The target is an endopeptidase from Geobacteraceae, or possibly one domain of it: MAQLKGRKQELLDLDSLMSIPAGRRFLWRLLTQSGVFRSSFSTDPLVMAMNEGQRNVGLRVVGAIMAACPEKYIAMMRLGKGPGDQEDEDARHMA

The starting design is an 82-residue minibinder: SEKKREILRKARRQGAFVYRQVEEHGIDLPEEELKEVIHAYVYELVEEAGDELDEEEVEELFEEVDEMFDEVIEEVREELAA

Structure prediction before any mutation:
């Protein structure tokens, strides 16, 4: 079993950030701006290289969240992308 | 190897979990982007495994993850449609 003490602390810190609404909003914005949730292509080589670099940083964060707190990843996605056809929350709070 | 099989099992569990949640909550996350999420998770596990996997095993792992992902998507879709 690999012991990556700095990495384990990083995952714990990430879990803590994901537990805070401001942390989830910040990470959502960062991930959205990185392009991990959209497939984008550019015929401009400089733009494409920048997009690839941004996506790689975003994907590392996604992988860390999935390793640290996958359920909070879903919670973040619901806040950022989720309200298209949410039925259960509306039924509870309609009255 | 056993580490590769362990990672694949974890990826399958996480893929099913995430896809089910995405479908149940109506999250706008296309399958291609969901696959990238699972790839990112597998990459994290490969980094954690260090040299327990050589480069050839890592390449095979990602190919197997892609095949597993397609199977999981179909399985969850059938469960949710039932």
């Amino acid at each position: 079993m690999a012991q990556l003490k700095g990495r384990k602390q990083e995952l714990l810190d990430l879990d803590s950030l994901m537990s805070i609404p401001a942390g989830r909003r910040f990470l959502w914005r960062l991930l959205t701006q990185s392009g991990v949730f959209r497939s984008s292509f550019s015929t401009d080589p400089l733009v494409m290289a920048m997009n690839e670099g941004q996506r790689n940083v975003g994907l590392r964060v996604v992988g860390a969240i999935m390793a640290a707190c996958p359920e909070k990843y879903i919670a973040m996605m619901r806040l950022g992308k989720g309200p298209g056809d949410q039925e259960d929350e509306d039924a509870r709070h309609m009255a | 190897s056993e580490k590769k099989r362990e990672i694949l099992r974890k990826a399958r569990r996480q893929g099913a979990f995430v896809y089910r949640q995405v479908e149940e909550h109506g999250i706008d996350l296309p399958e291609e982007e969901l696959k990238e999420v699972i790839h990112a998770y597998v990459y994290e596990l490969v980094e954690e495994a260090g040299d327990e996997l050589d480069e050839e095993e890592v390449e095979e792992l990602f190919e197997e993850v892609d095949e597993m992902f397609d199977e999981v998507i179909e399985e969850v879709r059938e469960e949710l449609a039932a």

The site is mostly helical. Its nonpolar center includes the target's Leu59, Val62, Met66, Pro70, Ile74 and Met77, and its rim carries the positive charges of Arg7, Arg55, Arg60, Arg78 and Lys81. The binder meets it with its first two helices and the loop between them. All structures and binding effects here are computer predictions, not measurements.

The first design makes the edit Glu44→Asp in the binder's second helix, and computed binding goes down sharply. Glu44 forms a salt bridge with the target's Arg7 and rests against Gly63, while the Asp variant has no reliable docked position. Aspartate keeps the charge but is one carbon shorter, so reach probably matters here.

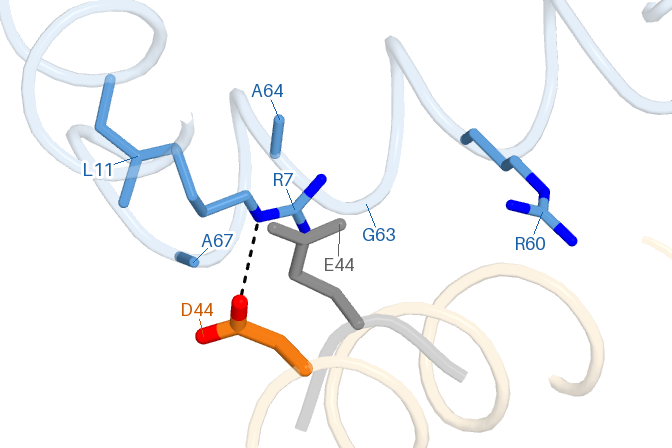
Glu44→Asp near the target's Arg7, Gly63 and Ala64, with the old side chain in gray, the new one in orange and target residues in blue. Throughout, dashed lines are the polar contacts of just the one model drawn; the discussion ignores those that don't recur across predictions.

His25→Gln + Ala40→Asp ranks far lower than the start. His25, in the first helix, hydrogen-bonds to the target's Arg78, and Ala40, in the second, sits against the target's Leu59 and Val62. After the edits, the binder cannot be placed with confidence. Pressing a charge onto those nonpolar residues is a likely cost, though the two edits can't be separated.

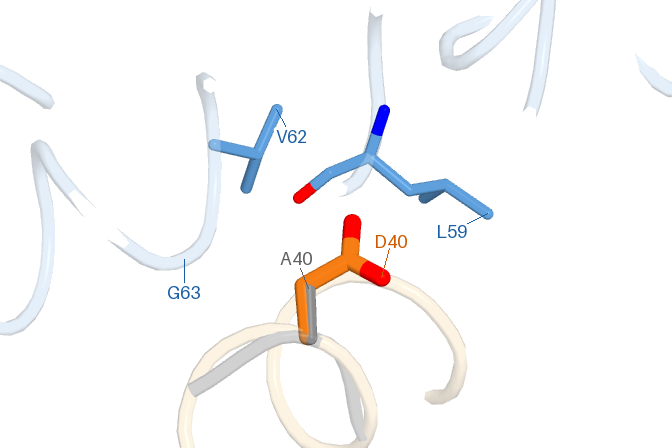
Ala40→Asp beside the target's Leu59, Val62 and Gly63, with the variant overlaid on the earlier pose.

Phe17→Ser + Ala40→Gln is computed to be strongly unfavorable, and again the docking is uncertain. In the first helix, Phe17 covers the target's Pro70, Glu71 and Ile74, a surface that serine is too small to span. Glutamine meanwhile brings a long polar side chain to alanine's nonpolar spot. Either could be enough to do the damage.

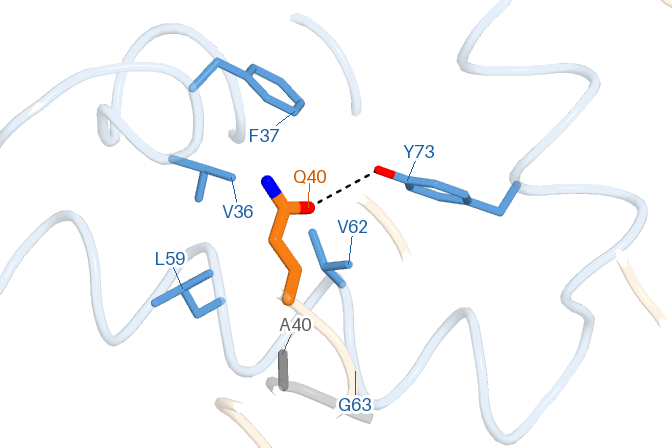
Ala40→Gln among the target's Phe37, Leu59, Val62 and Tyr73.

With Gln14→Trp alone, computed binding drops steeply. Gln14, also in the first helix, lies against the target's Met66 and Pro70 and hydrogen-bonds to the backbone of Met66. The tryptophan variant finds no convincing pose, perhaps because its bulky ring cannot reproduce that bond in the same space.

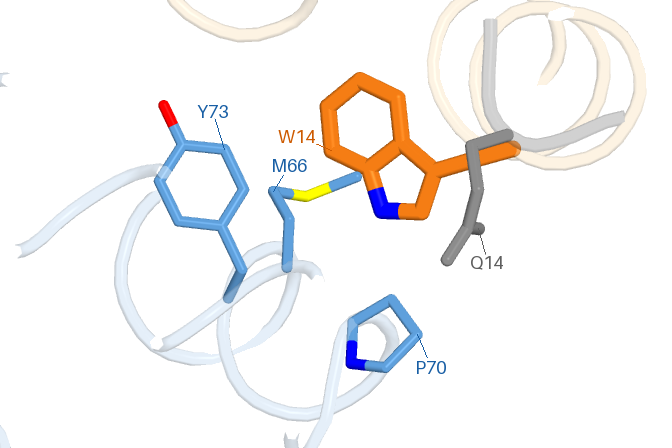
Gln14→Trp, superimposed on the earlier pose, near the target's Met66, Pro70 and Tyr73.

Phe17→Leu + Ala40→Val also ranks much lower, with no dependable pose. Both positions stay nonpolar, which points to shape. Leucine may cover the target's Pro70 and Ile74 less well than a flat ring, and branched valine may crowd Leu59 and Val62.

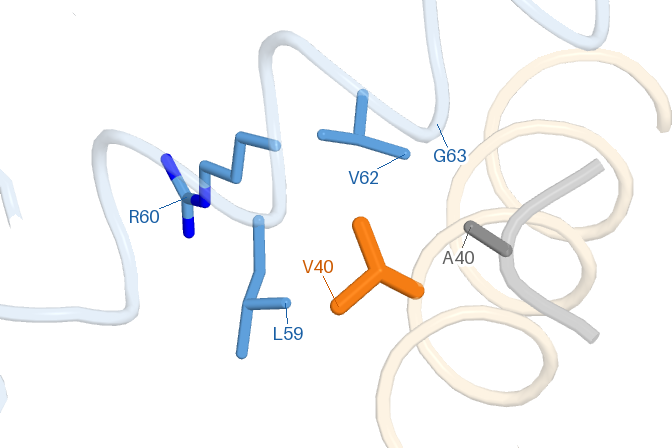
Ala40→Val next to the target's Leu59, Val62 and Gly63.

Next is Leu34→Phe, in the second helix, and computed binding goes up. Neither side chain touches the target consistently, though the binder's Glu44 gains a contact with the target's Ala64. The larger ring may adjust how the binder's own helices pack, but the contacts don't settle the cause. This design becomes the current lead.

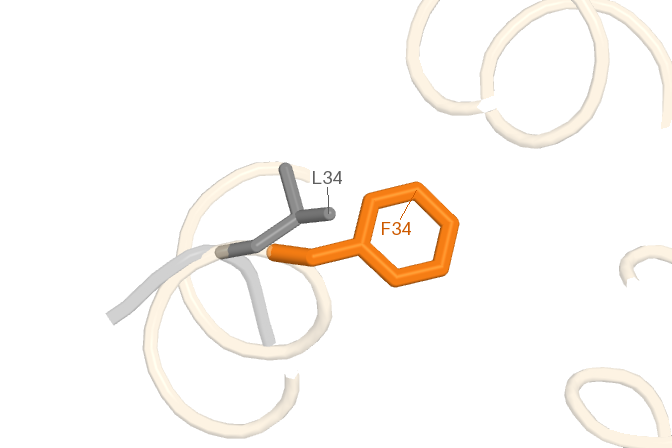
Leu34→Phe, with no target residue near enough to show.

On that background, Gln14→Ala + Glu36→Ser is computed to be highly unfavorable. Ala14 loses the backbone hydrogen bond and only grazes the target's Met66. In the second helix, Glu36 forms a salt bridge with the target's Arg55, whereas serine just brushes Arg55 and Leu59. Two polar anchors go at once, and their shares of the loss are unknown.

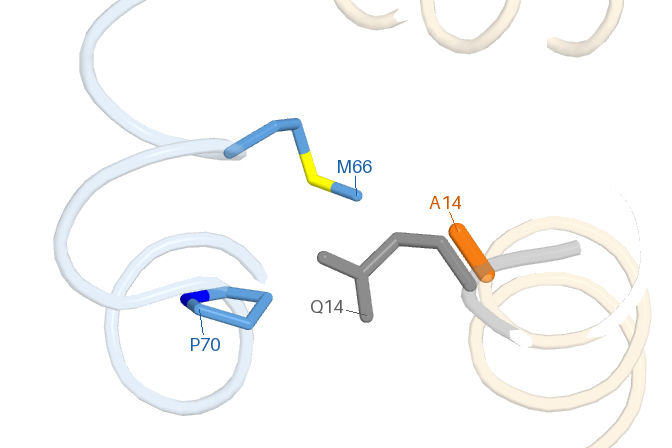
Gln14→Ala beside the target's Met66 and Pro70.

His25→Asn + Glu48→Phe leaves computed binding about level, so neither edit is kept. In the current lead, His25 simply leans on the target's Arg78, and asparagine does the same. Glu48, late in the second helix, hardly reaches the target's Leu4, while phenylalanine settles against Leu4, Arg7 and Leu11. That extra contact brings no net gain in this pairing.

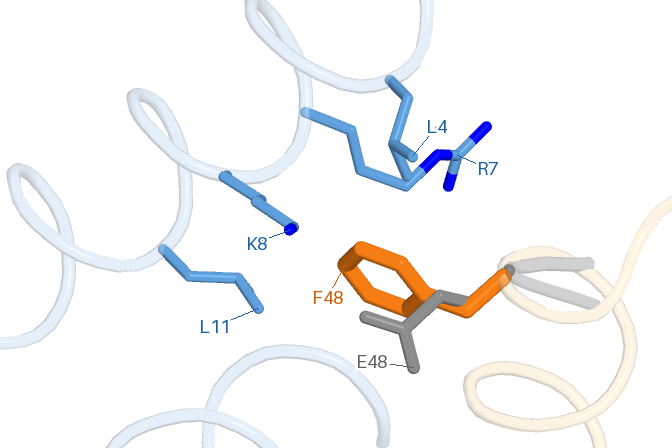
Glu48→Phe near the target's Leu4, Arg7, Lys8 and Leu11.

For Gln14→Arg + Ala40→Glu, computed binding falls a long way, and no trustworthy pose emerges. Arginine replaces the amide that bonds to the target's Met66 backbone, and glutamate puts a charge against Leu59 and Val62. Both look like poor matches, and either may be responsible.

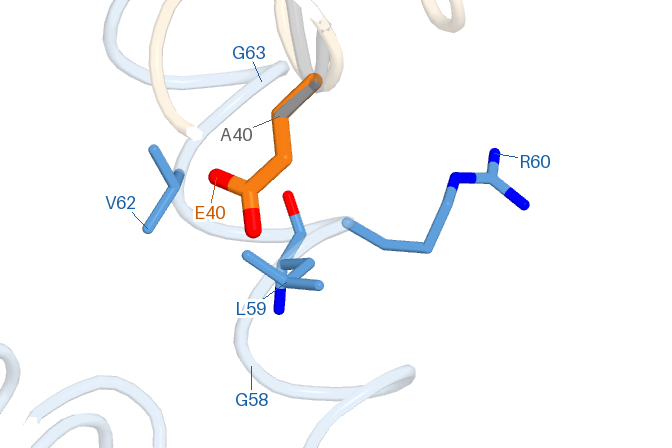
Ala40→Glu near the target's Leu59, Arg60 and Val62, with the variant placed on the earlier pose.

Gln21→Lys + Glu48→Gln ranks higher, and both edits carry forward. In the first helix, Lys21 lies against the target's Ile74 as glutamine did, a job that suits lysine's long hydrocarbon stem. Position 48 trades a faint touch on the target's Leu4 for equally faint ones on Leu11 and Ala67. Shedding a charge beside those nonpolar residues might help, but the contacts offer no clear explanation.

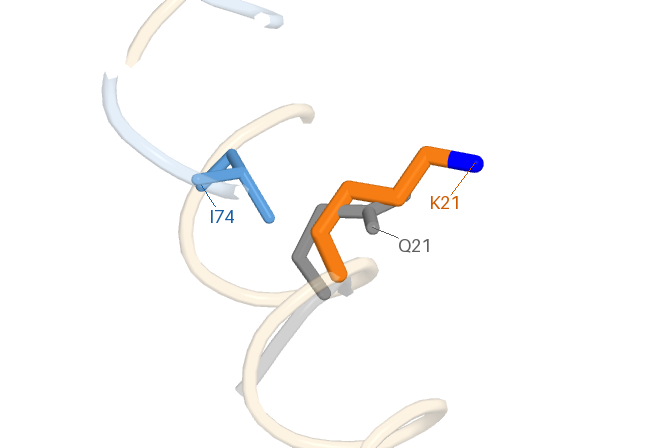
Gln21→Lys alongside the target's Ile74.

Gln14→Met, on its own, ranks far below the current lead. The binder docks differently, with Met14 against the target's Asp13 and Leu17 instead of Met66 and Pro70. Methionine is close to glutamine in size but has no amide, which suggests that the backbone hydrogen bond helps hold the binder in place.

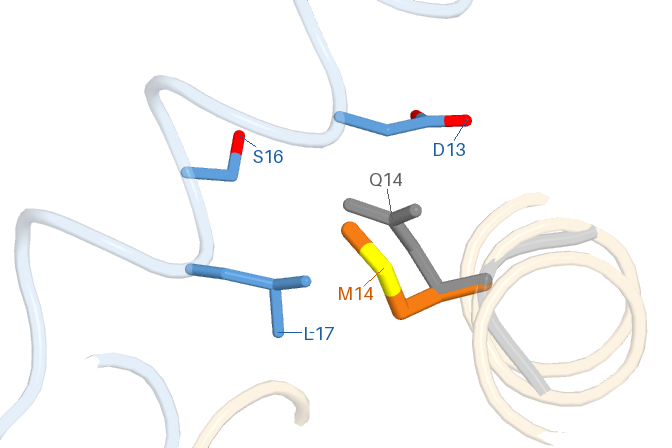
Gln14→Met near the target's Asp13, Ser16 and Leu17, with the previous binder overlaid on the new pose.

Gln14→Met + Ala49→Gly likewise sends computed binding sharply down. The pose shifts again, and Met14 meets the target's Asp13 and Leu17. Position 49, in the second helix, has no lasting target contact as either residue. Glycine tends to loosen helices, but the methionine is enough to account for this result.

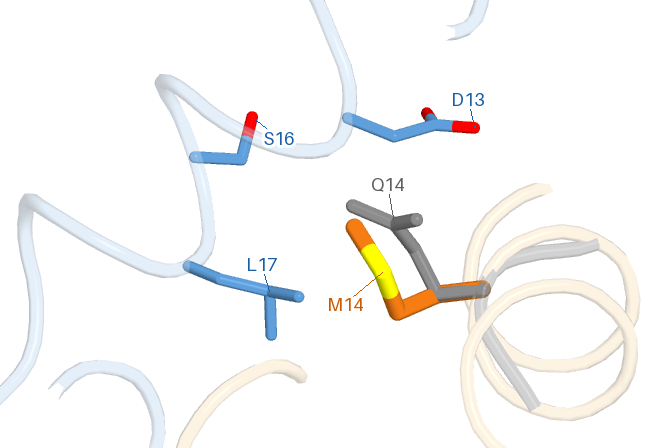
Gln14→Met from the paired edit, near the target's Asp13, Ser16 and Leu17, with the previous binder fitted onto the new pose.

Glu33→Val + Glu36→Ala is computed to be very unfavorable. These second-helix glutamates form salt bridges with the target's Lys81 and Arg55, respectively. Val33 rests on the target's Phe37 instead, and Ala36 makes only glancing contact with Arg55 and Leu59. The binder's Val18 also loses touch with the target's Ile74, as does Glu44 with Ala64. Nonpolar contact seems a poor substitute for charge pairing along this rim.

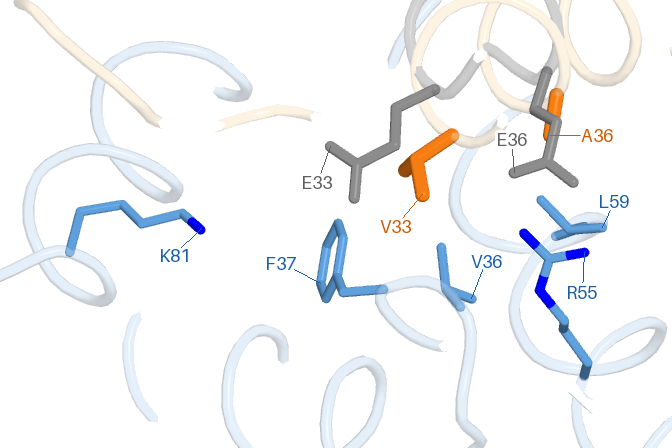
Glu33→Val + Glu36→Ala near the target's Phe37, Arg55, Leu59 and Lys81.

With Leu29→Met + Glu36→Asp, computed binding rises, giving a new current lead. In the loop, Met29 takes over leucine's contact with the target's Met77, and Asp36 keeps the salt bridge to Arg55, although the binder's Val18 slips away from the target's Ile74. Flexible methionine may fit better, or the shorter acid may hold its partner more neatly, but neither is tested alone. Unlike position 44, position 36 accommodates aspartate.

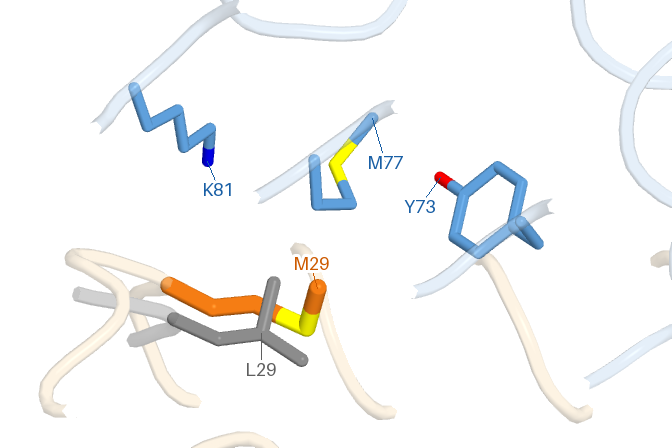
Leu29→Met near the target's Tyr73, Met77 and Lys81.

Phe17→Trp ranks about the same and is not adopted. Tryptophan covers the same target residues, Pro70, Glu71 and Ile74, while the binder's Val18 loses its contact with the target's Met66. The patch appears to accept a larger ring without rewarding it.

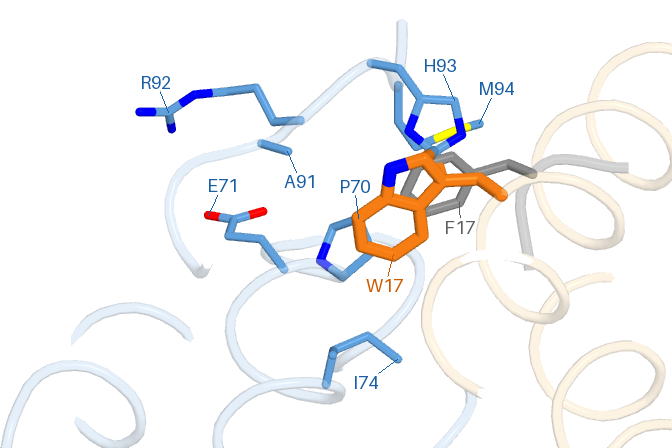
Phe17→Trp with nearby target residues, including Pro70, Glu71 and Ile74.

Tyr19→Phe is computed to be roughly neutral, and the current lead stays. Neither ring makes sustained contact with the target from this first-helix position, so the hydroxyl probably contributes little to the interface.

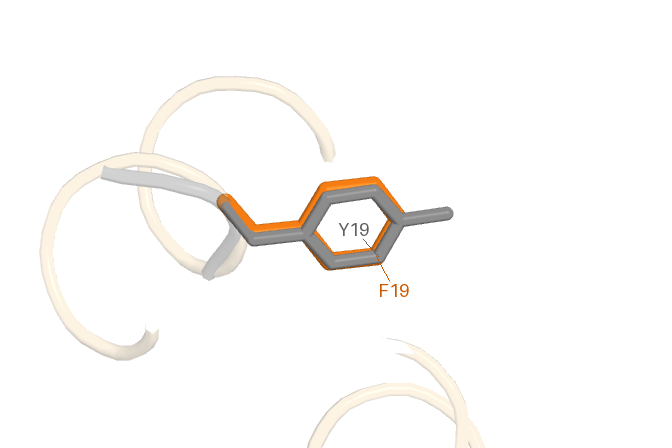
Tyr19→Phe, with no target residue within drawing range.

His25→Ile + Tyr43→Arg leaves computed binding essentially unchanged, and the pair is set aside. Ile25 leans on the target's Arg78 as histidine did. In the second helix, Tyr43 lies against the target's Arg60, a contact that the like-charged Arg43 gives up. Elsewhere, the binder's Glu47 gains a salt bridge to Arg60 and its Val18 returns to the target's Ile74, so gains and losses may cancel.

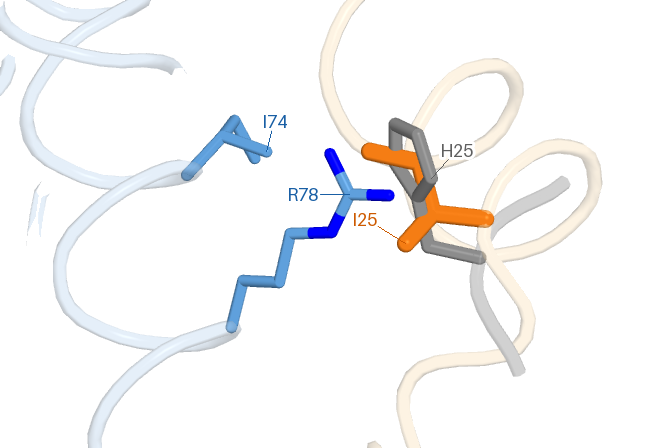
His25→Ile next to the target's Ile74 and Arg78.

The best design overall carries Gln21→Lys + Leu29→Met + Leu34→Phe + Glu36→Asp + Glu48→Gln. It ranks far higher than the start, and its interface is predicted with confidence: SEKKREILRKARRQGAFVYRKVEEHGIDMPEEEFKDVIHAYVYELVEQAGDELDEEEVEELFEEVDEMFDEVIEEVREELAA

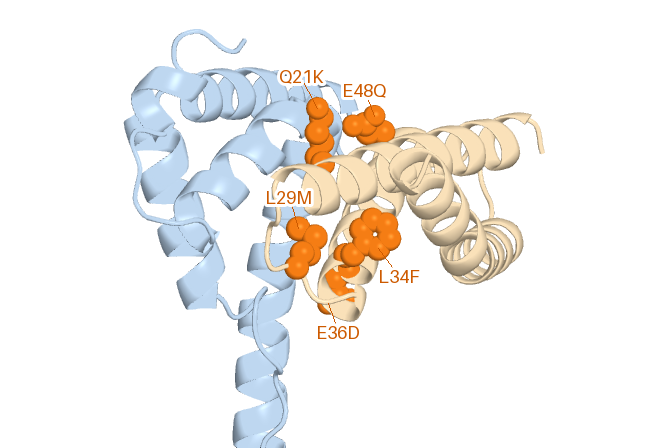
The final complex, with the target in pale blue, the binder in pale orange and the side chains that differ from the start as orange spheres.

Against this target, the predictions favor a close-fitting nonpolar center held by specific polar contacts. Binder position 14 does best as glutamine, bonded to the target's Met66 backbone; tryptophan and methionine each cause a large computed loss on their own. An aromatic ring suits position 17, over the target's Pro70 and Ile74. Alanine is the safest choice at 40, against the target's Leu59 and Val62, since every larger residue ranks far lower, albeit always alongside another edit. The binder's Val37 and Tyr41, never varied, flank the target's Met66, and its Ile27 and Met29 cover the target's Met77.

Around the rim, the predictions favor acids on the binder: glutamate at 44 for the target's Arg7, glutamate at 33 for Lys81, and aspartate or glutamate at 36 for Arg55. Binder positions 19, 25, 43 and 48 look more forgiving, and phenylalanine is preferred to leucine at 34, away from the target. The edits to avoid, by these predictions, are those that remove the amide at 14, add bulk or charge at 40, shorten the acid at 44 or strip away the rim's salt bridges.